# Designing a minibinder for a Nitrospirota response regulatory domain

The target was a response regulatory domain-containing protein from Nitrospirota, possibly a single domain of it: MERYNILMVDDEPNVISSLKRIFMDEPYDIYEANSASEGLEMFKNHPIHVVISDERMPEVSGSEFLAMVRDKYPRTIRILLTGYASIEAAMKAINKGEIFRFFTKPWDETEIREAVRAAIVRYNIDSN

The starting design was a 75-residue helical minibinder: MTEEQKEIVLKAAKSDIRQMLSQVKKEYGIKYDGSSEEVIDYVLENMEGPLEYALSDSVKYLKRLLELVIEFLSR

In silico complex, binder last:
């Protein structure tokens, strides 16, 4: 069975715990980081297929972090979790990082599960 | 795409439409108490190549989703 490496970046442990539960039965190896700098270190040590980042983080925002990932690791599929209240603000952040999908908090567990499955399809198609 | 991959992407596209509908209703204060399935059917019928869109760069895709959801709600 082929397994995929998912990186979750969020400074709130409850959010990471909730996300890990969503993927419990998926063929994924889950990596965690609590900041953008820690997240970038994870890329050095692991071939990350999909990264999920929270937008609000100290010092470096999720959208800024995902733009760095785009520049250095363009094959990785990028997903943003955001508290944005407006569609326009969310689309601006997506455009900045060329982000595959965003989700507003609170998210629907099924929607995130389906989006990560689609992200893996995108990753596999780009690789072939 | 394989048929399995198409099914995965279609499920994700339906979820994207539900999320967009929820956001449009909230942001614009629109009352819509019909089914989300009607909106999904409308969007998928009126988007050219919806599976390819759902896998493309998200700005073009999400702008098109927004346009179609608003179009449905305006008719």
């Amino acid at each position: 069975m082929e397994r995929y490496n998912i990186l979750m970046v969020d400074d709130e442990p409850n959010v990471i715990s909730s996300l890990k539960r969503i993927f419990m039965d998926e063929p994924y190896d889950i990596y965690e980081a609590n900041s953008a700098s820690e997240g970038l270190e994870m890329f050095k040590n692991h071939p990350i297929h999909v990264v999920i980042s929270d937008e609000r983080m100290p010092e470096v925002s999720g959208s800024e972090f995902l733009a760095m990932v785009r520049d250095k690791y363009p094959r990785t599929i990028r997903i943003l979790l955001t508290g944005y209240a407006s569609i326009e603000a969310a689309m601006k952040a997506i455009n900045k990082g060329e982000i595959f999908r965003f989700f507003t908090k609170p998210w629907d567990e099924t929607e995130i599960r389906e989006a990560v499955r689609a992200a893996i399809v995108r990753y596999n198609i780009d690789s072939n | 795409m394989t048929e399995e991959q198409k099914e995965i992407v279609l499920k994700a596209a339906k979820s994207d439409i539900r999320q967009m509908l929820s956001q449009v209703k909230k942001e614009y204060g629109i009352k819509y108490d019909g089914s989300s399935e009607e909106v999904i059917d409308y969007v998928l019928e009126n988007m050219e190549g919806p599976l390819e869109y759902a896998l493309s760069d998200s700005v073009k895709y999400l702008k098109r989703l927004l346009e179609l959801v608003i179009e449905f709600l305006s008719r």

The site took in two target helices, one bearing I87, M91 and I94, the other running from E111 to I125. Between them lay a strand, R101 to T104. The binder met this surface with helices 1 and 4 and part of helix 3.

All structures and outcomes here were computed, so experiments could tell a different story. Each round made one or more swaps in the binder's best sequence so far, the template, and was judged against it.

## Round 1: S58P

We began on helix 4, where S58 hydrogen-bonded to the backbone of target I99 and rested against F100. Proline was predicted to be harmless, and the template stayed. The ring kept the F100 contact without the hydrogen bond, suggesting that this bond was dispensable.

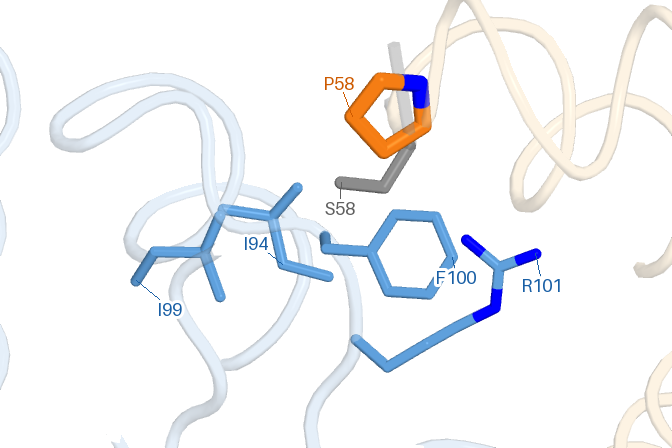
S58P near target I99 and F100, with the old side chain gray, the new one orange and target residues blue. The close-ups each come from a single predicted structure, whose polar contacts are dashed; the text follows the consensus of the predictions, so the two can differ.

## Round 2: V59N

Next door, V59 sat against target I94 and N95. Asparagine made no real difference to predicted binding and was not kept. It only grazed target M91 and N95, so the valine's nonpolar contact probably contributed little.

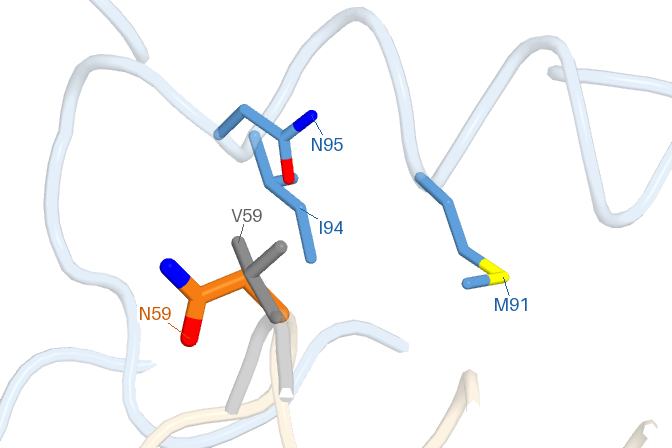
V59N beside target M91, I94 and N95.

## Round 3: D16T

On helix 1, D16 formed a salt bridge with target R101. The prediction tolerated threonine, with no gain to justify keeping it. T16 just brushed target E111, while binder K11 found a salt bridge with target E114, which may have offset the loss.

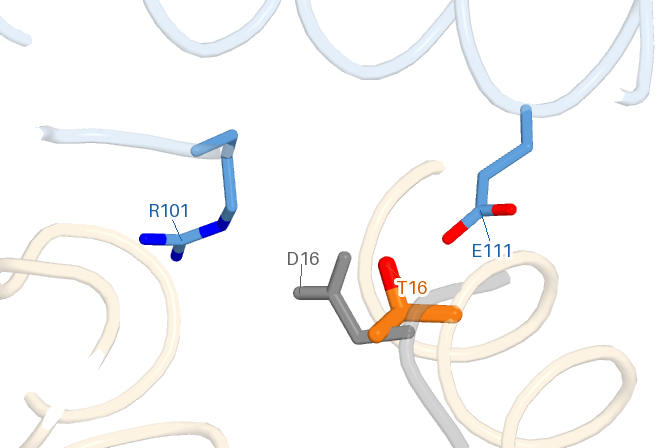
D16T with target R101 and E111.

## Round 4: Y61M

Binder Y61 also leaned on target R101. This swap was predicted to weaken binding and was dropped. Methionine found no stable partner, and binder S58 lost its hold on target I99 and F100. An aromatic ring may have steadied this region better than a flexible chain.

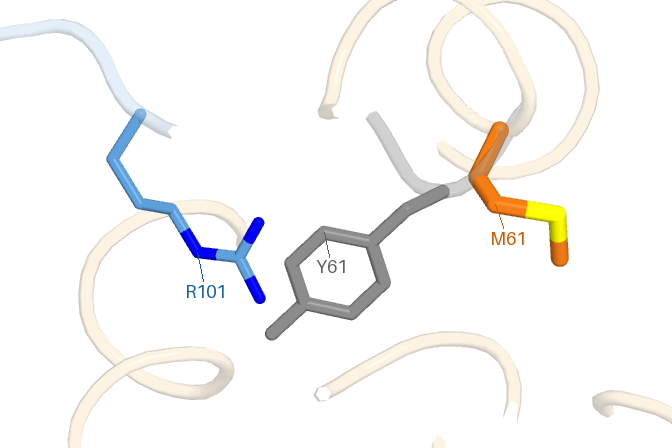
Y61M next to target R101.

## Round 5: Q19R, S58P, Y61W and L66H

Binder Q19 hydrogen-bonded to the backbone of target F102 and touched F103. S58 met target I99 and F100, Y61 met R101, and L66 met I87. The combination came out ahead in the prediction, and all four swaps entered the template.

R19 kept the glutamine's contacts and reached target E111, although it also approached the like charge of R101. P58 and H66 stayed against target F100 and I87, while W61 skimmed R101. The longer reach of R19 plausibly helped, but no single swap could be credited.

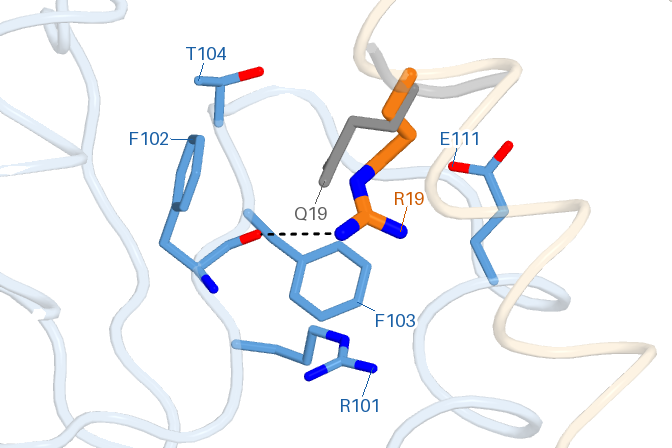
Q19R among target R101, F102, F103 and E111.

## Round 6: I8V, D16N, Y28S and K63R

Binder I8 lay against target R117, A118 and V121, and D16 paired with R101. Y28 grazed target I87, and K63 touched M91. Together, the swaps were predicted to be severely damaging and were discarded. No reliable binding pose emerged, so there were no new contacts to reveal the cause.

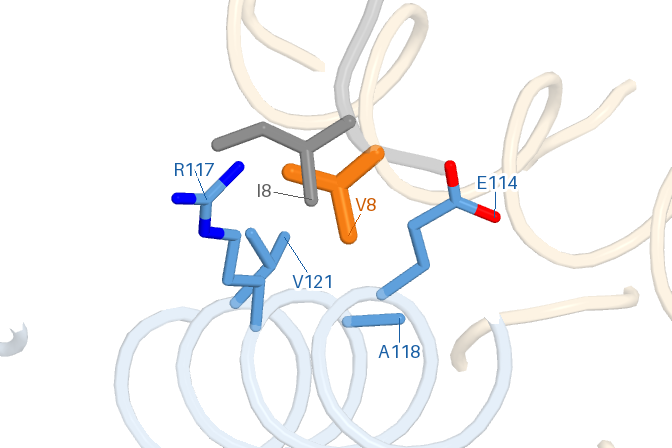
I8V, with the variant laid onto the earlier pose, near target R117, A118 and V121.

## Round 7: S15T

Binder S15 rested against target E111, and threonine added just a methyl group. The variant was a far poorer predicted binder, so serine stayed. T15 kept the contact and gained a hydrogen bond to target E114, while binder R19 formed a salt bridge with E111. These contacts did not explain the decline, though a branched side chain may have suited the helix less well.

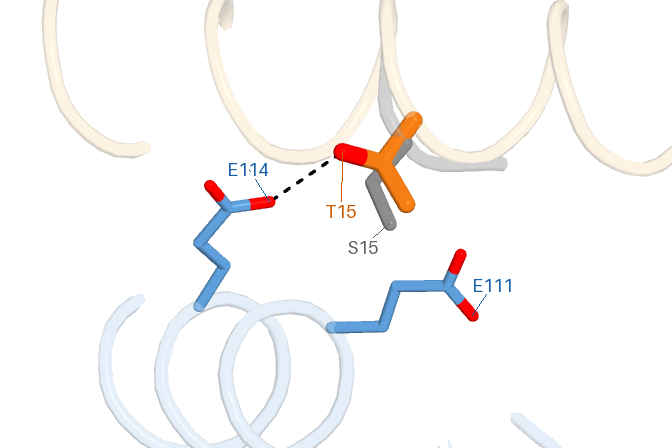
S15T beside target E111 and E114.

## Round 8: R19Y, A54S, L55F and P58N

Binder R19 spanned target F102, F103 and E111, and P58 touched F100. The backbones of binder A54 and L55 hydrogen-bonded to target R101 and R122, with L55 also lying against V121. This set was predicted to weaken binding sharply and was set aside.

Y19 turned to target I87 and T104, S54 lost steady contact, and F55 kept only the backbone bond. N58 made new hydrogen bonds to target I99, F100 and R101, but these apparently could not offset the combined losses.

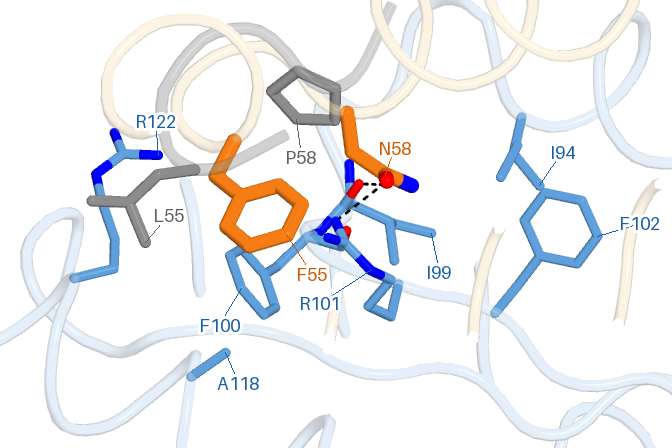
P58N and L55F with target I99, F100, R101 and R122.

## Round 9: A12S

Binder A12 lightly touched target E114 and A118. Serine came out level in the prediction and was not adopted. It settled against E114, while binder R19 traded its bond to the target F102 backbone for a salt bridge with E111. Either small residue seemed to fit.

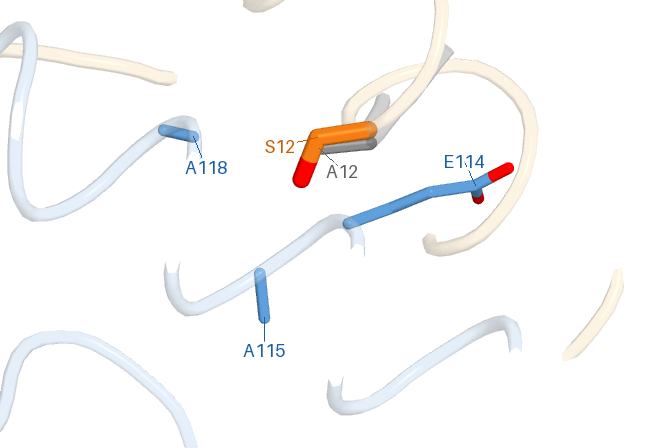
A12S near target E114 and A118.

## Round 10: I8V, D16R, A54M and L55I

Binder I8 and L55 both met target V121 and its neighbours, while D16 and the backbone of A54 engaged R101. The variant fell far behind in the prediction, leaving the template unchanged.

It adopted a different pose, with V8 and I55 against target Y84, and R16 and M54 against M91. A positive charge facing target R101 may have disfavored the old pose, although any of the four swaps could have contributed.

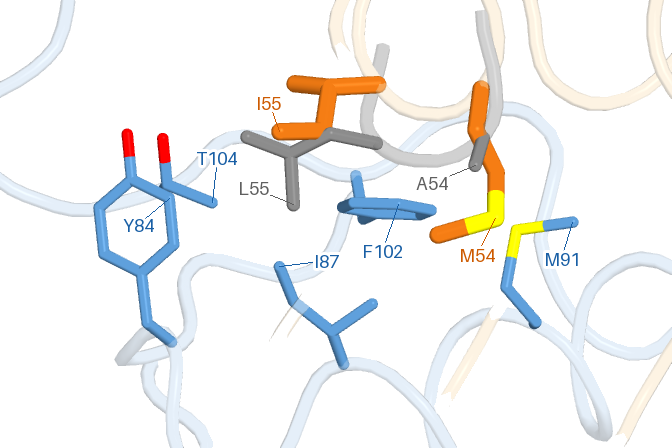
L55I and A54M, with the old binder laid onto the new pose, near target Y84, I87 and M91.

## Round 11: L62Y

Back on helix 4, L62 sat against target I94 and F102. Tyrosine was predicted to strengthen binding and joined the template.

Y62 kept both contacts, added target M91 and R101, and hydrogen-bonded to the F102 backbone. Binder R19 gave up its own bond to that backbone and paired with target E111. Tyrosine probably suited this spot because its ring covered nonpolar surface while its hydroxyl satisfied an exposed backbone group.

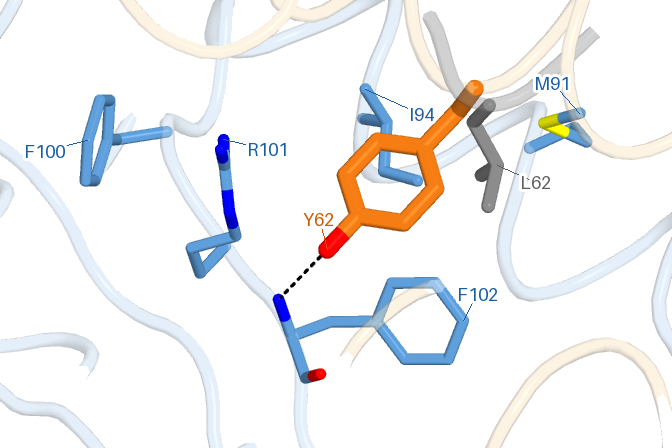
L62Y among target M91, I94, R101 and F102.

## Round 12: Q23Y, V24R, E27Q and W61F

Binder Q23, V24 and E27 all touched target I87, with Q23 and E27 hydrogen-bonding to the backbones of A85 and I87, respectively. W61 skimmed target R101. The swaps were predicted to be very harmful, and none was kept.

Y23 moved to target F102 and T104, and Q27 only grazed S86, while R24 and F61 kept their predecessors' partners. Binder Y62 lost its backbone bond, and H66 left target I87. A looser grip around I87 was one possible cause.

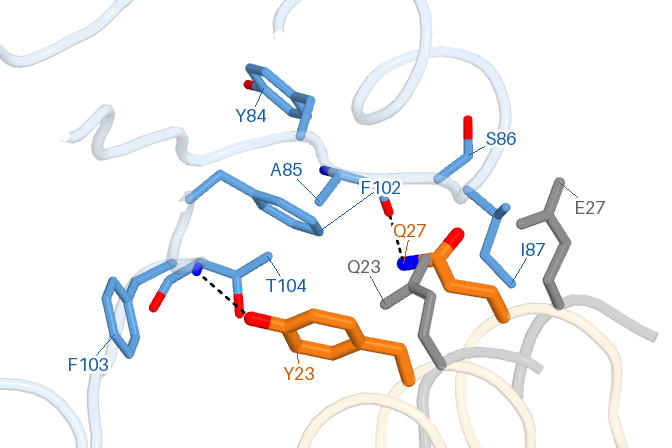
Q23Y and E27Q near target A85, S86, I87, F102 and T104.

## Round 13: S56M

On helix 3, S56 had only slight contact with target R122. Methionine left predicted binding about the same, so the template stood. It lay more fully against R122, but covering a flexible surface side chain perhaps offered little.

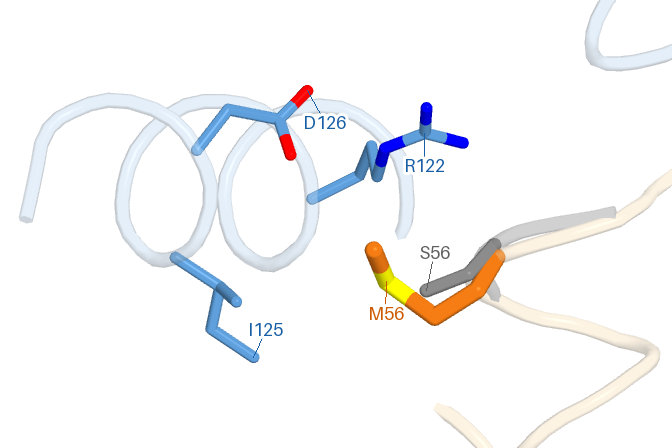
S56M beside target R122.

## Round 14: Q23L

Binder Q23 touched target I87 and hydrogen-bonded to the A85 backbone. Leucine was predicted to be tolerated but was not carried forward. It nestled against target I87 and F102, so added nonpolar contact may have balanced the lost bond.

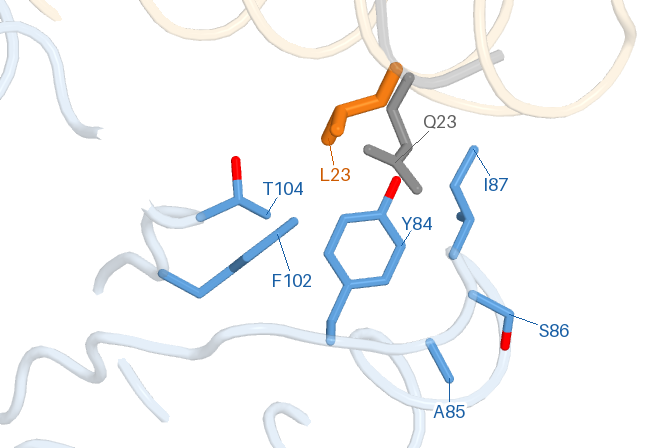
Q23L with target A85, I87 and F102.

## Round 15: R19K

Binder R19 lay against target F103 and formed a salt bridge with E111. Lysine gave a poorer predicted binder, and arginine stayed. K19 hydrogen-bonded to the target F102 backbone and lost both of those contacts. Positive charge alone seemed insufficient, and arginine's longer reach and flat tip probably mattered.

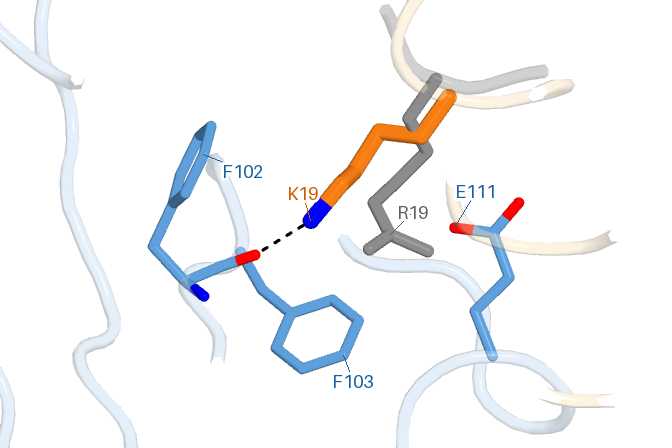
R19K near target F102, F103 and E111.

## Round 16: E27I

Binder E27 touched target S86 and I87 and hydrogen-bonded to the I87 backbone. Isoleucine was predicted to be harmful and was rejected. It touched the same residues but could not make the bond. Glutamate likely capped an exposed backbone NH at the start of the target helix.

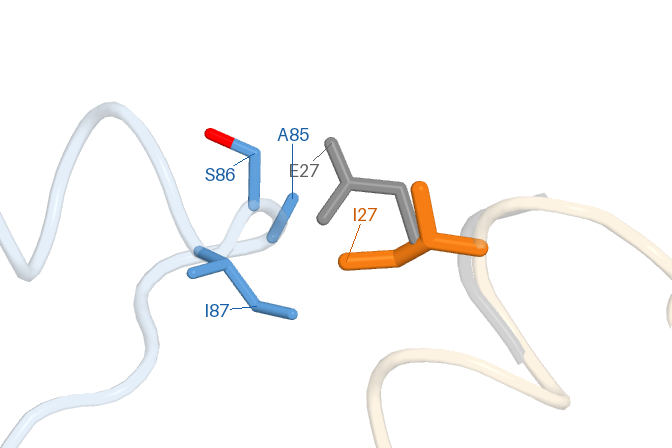
E27I beside target S86 and I87.

## What this target wants from a binder

The best design came from round 11. It carried Q19R, S58P, Y61W, L62Y and L66H, had a confidently modelled interface, and was a better predicted binder than the start: MTEEQKEIVLKAAKSDIRRMLSQVKKEYGIKYDGSSEEVIDYVLENMEGPLEYALSDPVKWYKRLHELVIEFLSR

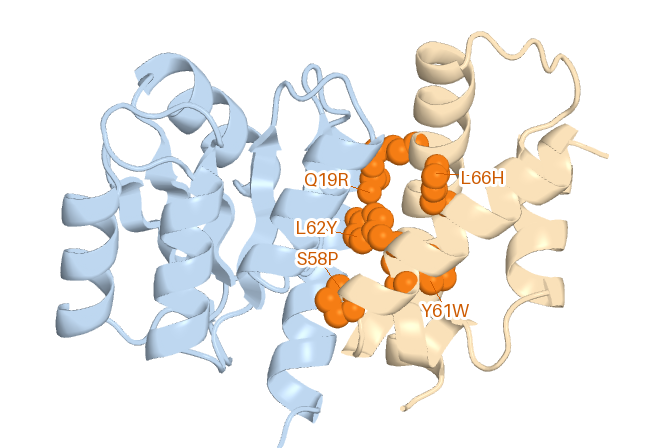
The final complex, with the target pale blue, the binder pale orange and the side chains changed from the start as orange spheres.

The predictions favored three binder side chains most clearly: tyrosine at 62 for the target's nonpolar patch and F102 backbone, arginine at 19 for F103 and E111, and glutamate at 27 for the I87 backbone. They also preferred serine at 15 and probably an aromatic ring at 61.

Binder I8 and L55 covered target V121, and D16 and the A54 backbone engaged R101, though none of these was shown individually to be essential. Binder positions 12, 16, 23, 56, 58 and 59 each accepted a substitution.

The predictions argued against threonine at 15, lysine at 19, isoleucine at 27 and methionine at 61, and a positive charge at 16 remained suspect. Extra contacts did not reliably help, and the clearest single predicted gain came from a side chain that combined nonpolar packing with a hydrogen bond to the target's backbone.